# Side-chain replacements in a minibinder against a Lactiplantibacillus thioredoxin-like protein

The site on this target, a thioredoxin-like fold domain-containing protein from Lactiplantibacillus, poses a problem of mixed chemistry. Valine, leucine and tryptophan side chains lie close to lysines and an aspartate, so a binder must cover nonpolar surface without stranding charges away from water. All structures and outcomes here are computed rather than measured, and the predicted effects on binding may be mistaken.

Target sequence: MATYQVDTRAATTLNLGVANAPHTLTAFFNLVCPDTLQWWANNHAVITDAVAAGQLAVHLKFWNKPKEALANGNVAHRYVDYAHPQAALAFVTTIFDHQDDLRELSSGDVPQYLETHYQVKPYGNAASVQAAVDQDVVTNGVLTVPTLILDDQKYTGDSLPLLKPALA

Starting binder sequence: SVLNPGTDLEDVYIFLDLPMKVYGQKKGAEGDKKRYKAYKEMRKKMKEYYKKHKDDPEAVRKMLKKYEKLIEEVEAGNVEVVKKALQ

The predicted pose of the binder on its target:
Amino acid sequence: MATYQVDTRAATTLNLGVANAPHTLTAFFNLVCPDTLQWWANNHAVITDAVAAGQLAVHLKFWNKPKEALANGNVAHRYVDYAHPQAALAFVTTIFDHQDDLRELSSGDVPQYLETHYQVKPYGNAASVQAAVDQDVVTNGVLTVPTLILDDQKYTGDSLPLLKPALA
Amino acid sequence: SVLNPGTDLEDVYIFLDLPMKVYGQKKGAEGDKKRYKAYKEMRKKMKEYYKKHKDDPEAVRKMLKKYEKLIEEVEAGNVEVVKKALQ
Repeated sequence: MATYQVDTRAATTLNLGVANAPHTLTAFFNLVCPDTLQWWANNHAVITDAVAAGQLAVHLKFWNKPKEALANGNVAHRYVDYAHPQAALAFVTTIFDHQDDLRELSSGDVPQYLETHYQVKPYGNAASVQAAVDQDVVTNGVLTVPTLILDDQKYTGDSLPLLKPALA
Repeated sequence: SVLNPGTDLEDVYIFLDLPMKVYGQKKGAEGDKKRYKAYKEMRKKMKEYYKKHKDDPEAVRKMLKKYEKLIEEVEAGNVEVVKKALQ
């Protein structure tokens, strides 16, 4: 039995690649976390290539970690459209490319900013997604963002792997 | 990330309050009830420890590292270690 078990249903997770790929990555992100952005920027191309080659399945979990510094990300997570995963990934990628713009807003301004600049709307099941991700966070001992579970090994902080060597 | 006293308190409550919400919402599961009780005990002891040591950032950091290890044990089902660790 695997050490870490997460909810991979499409209703709660952005899933990339084929489910039976030889490597599996679950990543717990927050959209305004600078460390999350840094890891994504360093590894996004490797992820894209490995997914396209059938070598990697990816499960993205957006955690509403209840810290003041992450409040704008917690609001933005309501706008991830799990019914349209390619559009959701494009939204996530765009937010990361412009993370400072989102971080600099007061939290009350975040909905209007997202709706007018990116023409997205709140996901109707956002509360259910948050509850499912909170459960994953608790049951897998996720304490920080980003947290990676790569092939049943959990990595945080200074232990975060470079994906390219790990997939070779 | 580096913890500091004001941020450390917020992180402490995140580490313990969220699991109590998650396990408090599940009905009838015996393992969930044991985990809920373990987190409740940890939260009580952490509050007592923090009140005594809030002006000592190294003591607070050590407390958070200890609780991180305890969370892993509780999630693995080893809830009895909480009593020994908090004596």

The 87-residue binder begins with its first helix lying across the target's K65–K67 loop, W63, L143 and the helical stretch from D134 to V138. Each candidate is built on, and compared with, the current lead, initially this starting design. Replacements always refer to the binder.

## 1. E68K/V81K

E68K/V81K is predicted to stabilize the complex and becomes the current lead. In the binder's third helix, E68 rests against target L143, whereas K68 has no persistent partner. Position 81, in the fourth helix, stays off the target as either residue. These contacts do not explain the gain.

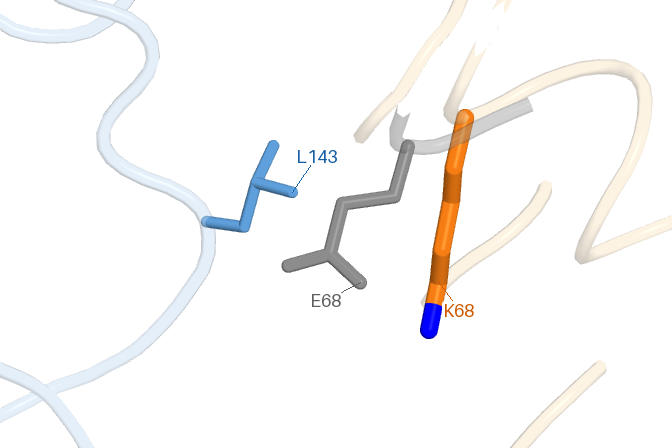
E68K near target L143, with the old side chain gray, the new one orange and target residues blue. The close-ups each come from a single predicted structure, whose polar contacts are dashed; the text counts only contacts that most of the models share.

## 2. L18K/K26E

L18K/K26E is predicted to be severely damaging and is discarded. In the lead, first-helix L18 nestles among target W63, D134, V137 and V138, while loop residue K26 only grazes Q135. The candidate cannot be placed reliably. Burying a lysine charge in largely nonpolar surroundings is the likelier cause, although K26E may contribute.

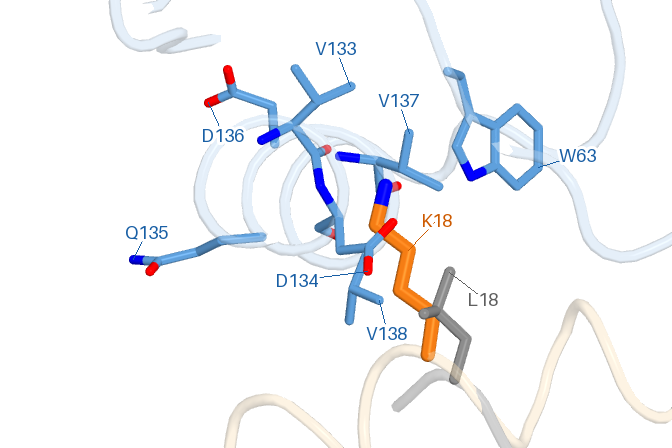
L18K overlaid on the earlier pose, with target W63 and V133 through V138.

## 3. I14P/L18I

The pair I14P/L18I is predicted to destabilize the complex greatly, leaving the lead unchanged. Binder I14 lies along target K65, P66 and K67, one helical turn from L18, and the candidate has no dependable binding geometry. Proline may distort the helix by removing a backbone hydrogen bond, and isoleucine's branching near the backbone may fit poorly beside target W63.

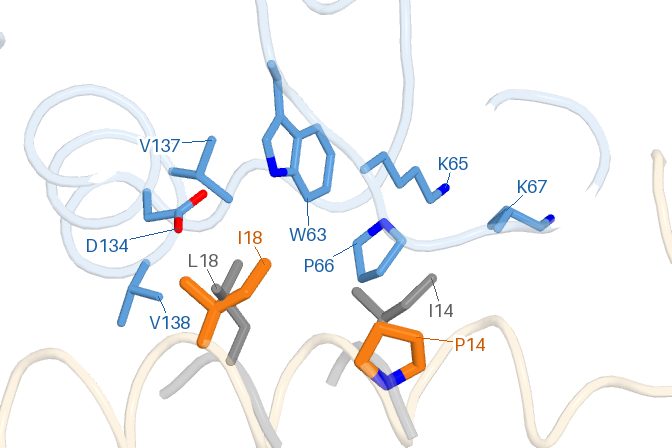
I14P/L18I overlaid on the earlier pose, with target W63, K65, P66, K67, D134, V137 and V138.

## 4. E10D/K21R

Although it preserves both charges, E10D/K21R is predicted to be deleterious and is dropped. In the lead's first helix, E10 touches target K67 and K21 forms a salt bridge with target D134. Neither interaction survives, and a new contact between binder F15 and target V137 does not compensate. Aspartate's shorter reach and arginine's different shape plausibly account for the losses.

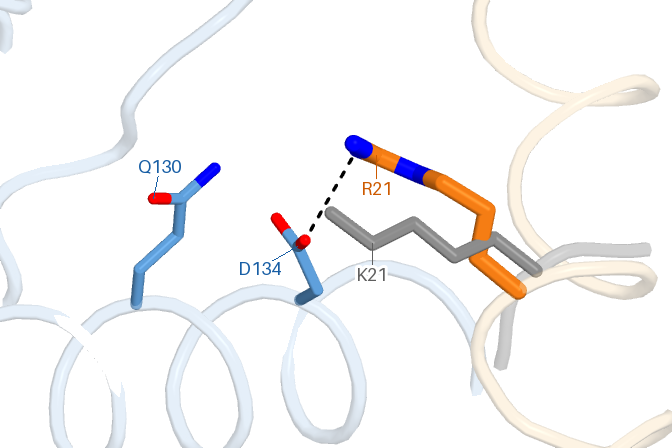
K21R with target Q130 and D134.

## 5. P19N/K21L

P19N/K21L is predicted to destabilize the complex, so the lead stands. Binder N19 still meets target V138, as P19 does, but brings a polar amide to a nonpolar partner. L21 cannot form the salt bridge to target D134, and binder V22 loses touch with target Q135. Any of these changes could contribute.

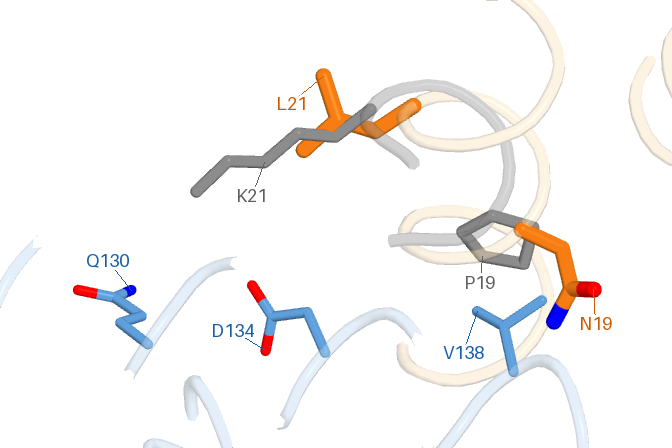
P19N/K21L with target Q130, D134 and V138.

## 6. F15M/L18S

A strongly deleterious effect is predicted for F15M/L18S, which is set aside. The lead's F15, in the first helix, leans on target L143, but the candidate's placement is too uncertain to assign contacts. Methionine remains hydrophobic, so suspicion falls mainly on the small, polar serine, which would leave target W63, V137 and V138 poorly covered.

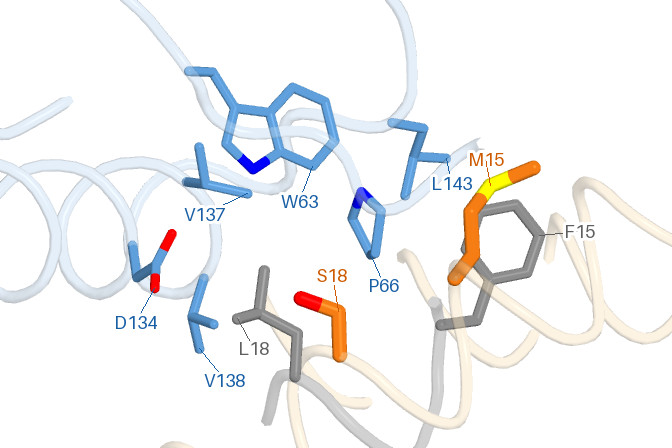
F15M/L18S with target W63, P66, D134, V137, V138 and L143.

## 7. L18D/P19D

L18D/P19D is predicted to be highly damaging and is not retained. Both original residues contact target V138, and no credible arrangement emerges without them. The two carboxylates would probably shed water against nonpolar surface, and D18 could also repel target D134.

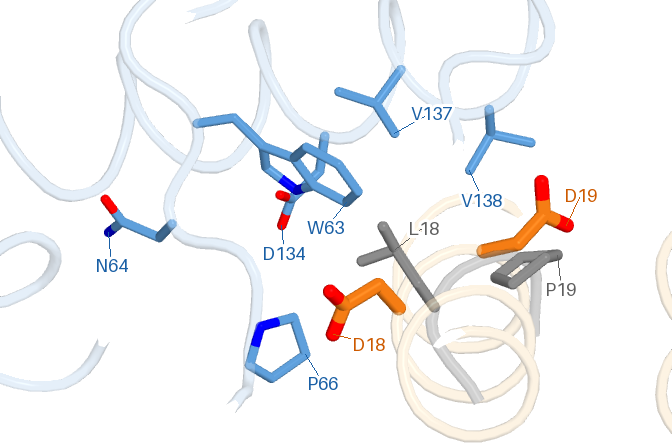
L18D/P19D overlaid on the earlier pose, with target W63, N64, P66, D134, V137 and V138.

## 8. F15A/K26Q

F15A/K26Q is predicted to stabilize the complex substantially and becomes the current lead. Binder A15 keeps the contact with target L143 despite losing the ring, and Q26 brushes target Q135 as lightly as K26 does. Alanine may relieve crowding and favor the helix, but the partners are unchanged and neither replacement can be credited alone.

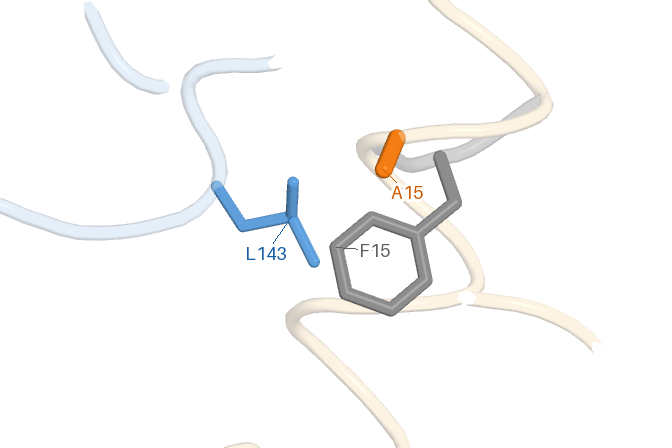
F15A with target L143.

## 9. Q25K/K33L

Q25K/K33L is predicted to be neutral and is not carried forward. Position 25 in the first helix and position 33 in the second lack lasting target contacts before and after, which probably explains why moving a positive charge between them matters little.

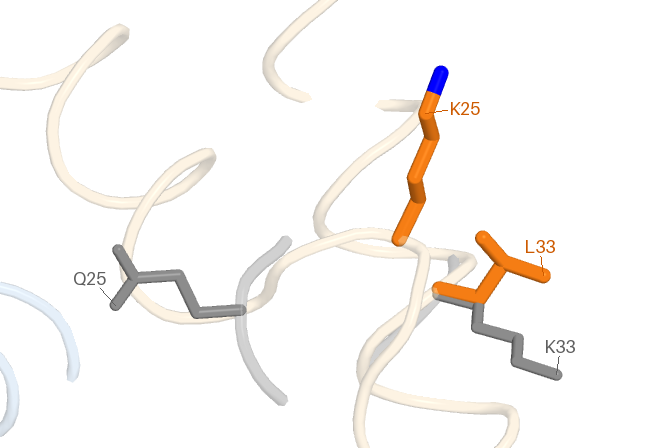
Q25K/K33L, with the old binder overlaid on the new pose and no target residue near enough to draw.

## 10. A15K/Y23E

For A15K/Y23E the prediction is severe destabilization, and the lead is kept. Binder A15 faces target L143, and Y23, in the first helix, lies against target V138. The candidate has no trustworthy pose, plausibly because each replacement puts a charge beside a hydrophobic side chain.

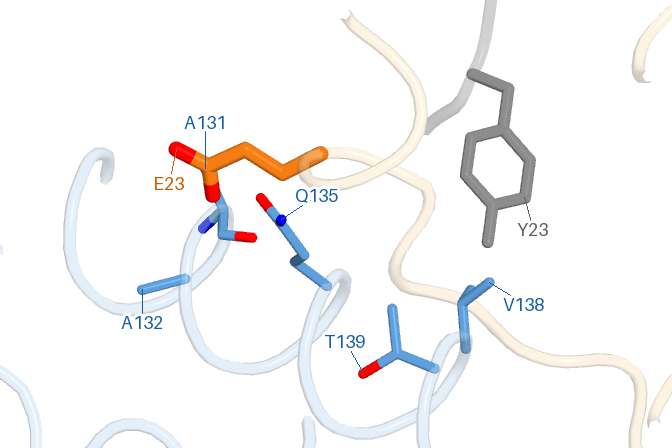
Y23E overlaid on the earlier pose, with target A131, A132, Q135, V138 and T139.

## 11. L9F/Y13L

L9F/Y13L is predicted to be tolerated, with no clear gain, and is not adopted. Both positions belong to the binding helix, yet neither engages the target in either design. They appear to have room for different hydrophobic shapes.

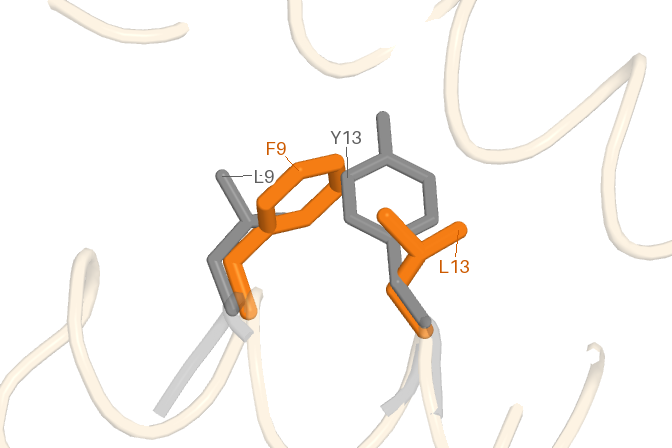
L9F/Y13L, with no target residue near enough to draw.

## 12. I14L/P19T

I14L/P19T is predicted to be strongly deleterious and is discarded. In the lead, I14 fits along target K65–K67 and P19 meets target V138, whereas the candidate cannot be positioned with confidence. Leucine's different branching may spoil the fit, or threonine may alter the local backbone and add unwelcome polarity.

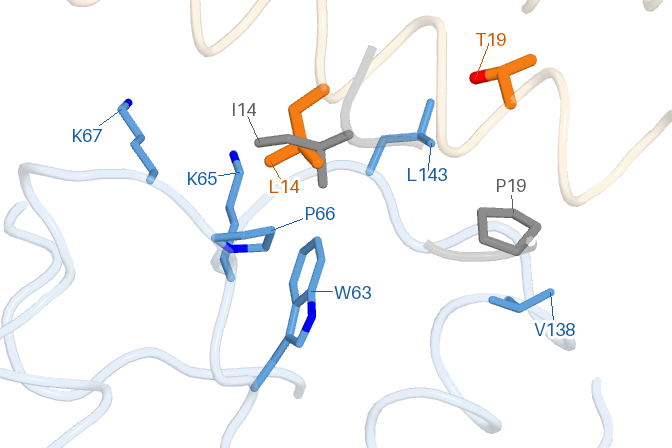
I14L/P19T with target W63, K65, P66, K67, V138 and L143.

## 13. E10Y/D11V

E10Y/D11V is predicted to destabilize the complex sharply, and the lead remains. Early in the first helix, E10 touches target K67 while D11 forms salt bridges with target K65 and K67. The candidate's binding mode is unresolved. Removing both acids presumably deprives these lysines of their countercharges.

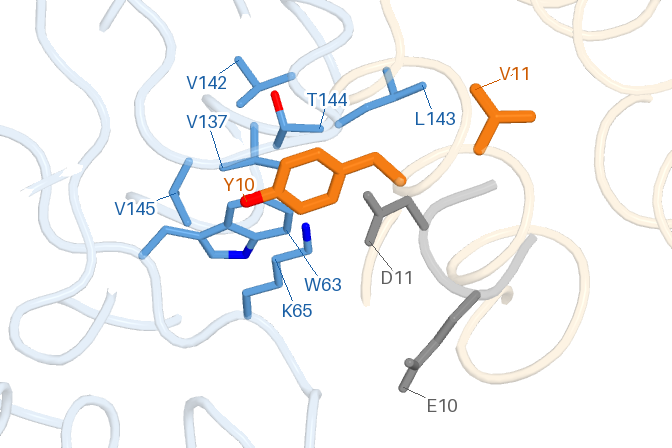
E10Y/D11V overlaid on the earlier pose, with target W63, K65, V137 and V142 through V145.

## 14. T7V/K68E

T7V/K68E is predicted to be beneficial and becomes the current lead. In the loop before the first helix, V7 gains a contact with target L143 that T7 lacks. K68, which by this stage rests against L143, reverts to a glutamate that only skims it. Exchanging threonine's hydroxyl for a methyl group suits a leucine partner and may explain the gain, though it is not tested alone.

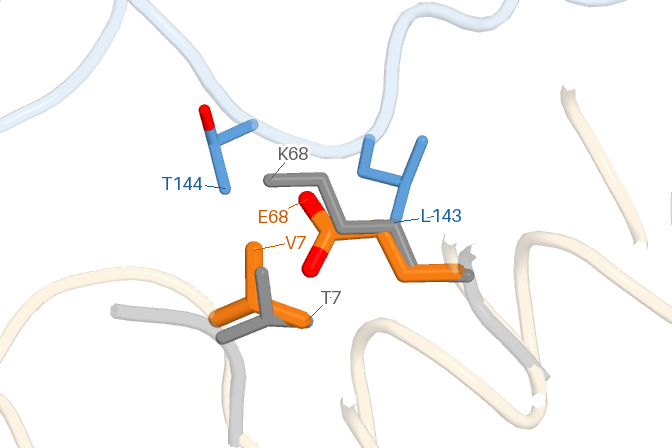
T7V/K68E with target L143 and T144.

## 15. Q25K/Y36F

The predicted effect of Q25K/Y36F is neutral, and the lead is unchanged. Neither position 25 nor second-helix position 36 holds a target contact in either design, so the added charge and lost hydroxyl seem peripheral to binding.

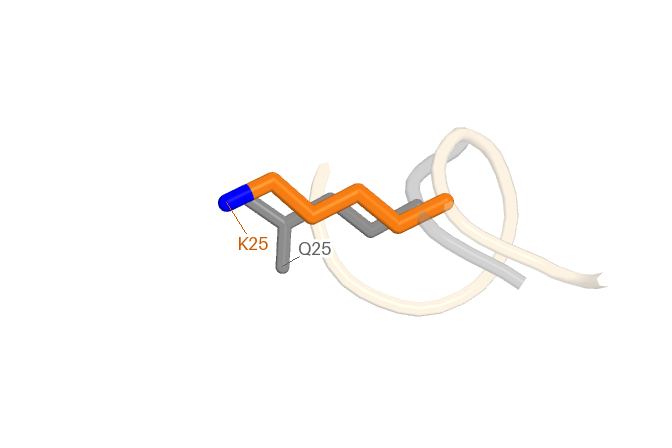
Q25K, with no target residue near enough to draw.

## What the predictions favor

The best design is candidate 14, which differs from the start by T7V/F15A/K26Q/V81K. Its interface is modelled with confidence, and it is predicted to form a much more stable complex.

Final binder sequence: SVLNPGVDLEDVYIALDLPMKVYGQQKGAEGDKKRYKAYKEMRKKMKEYYKKHKDDPEAVRKMLKKYEKLIEEVEAGNVEKVKKALQ

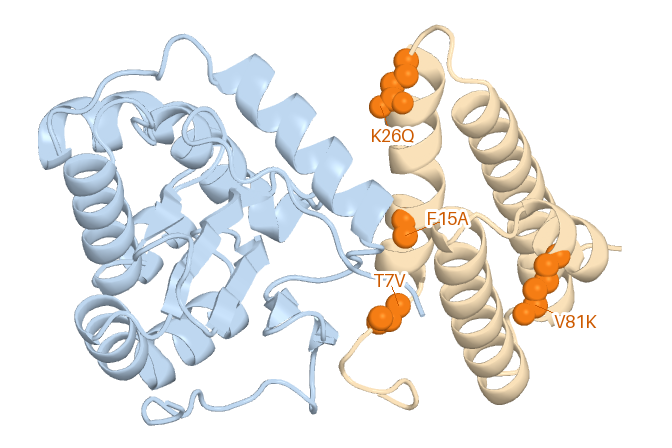
The final complex, with the target pale blue, the binder pale orange and side chains that differ from the start as orange spheres.

The predictions favor a nonpolar helix face flanked by acids. Binder L18 sits against target W63, D134 and V138, and I14 against K65 and P66. Binder P19, V22 and Y23 surround target V138, with third-helix E75 reaching V138 and T139. At target L143, the favored binder residues are small and nonpolar, V7 and A15. The target's lysines call for carboxylates: binder D11 bridges K65 and K67, while D8 bridges K67 and E10 lies against it.

Because replacements come in pairs, individual preferences remain inferences. The changes to avoid are charged or polar replacements on the nonpolar face, proline at binder position 14, and loss of the acids at 10 and 11. Even swapping isoleucine and leucine at 14 or 18 appears risky, whereas binder positions 9, 13, 25, 33 and 36 accept the replacements tried with little predicted effect.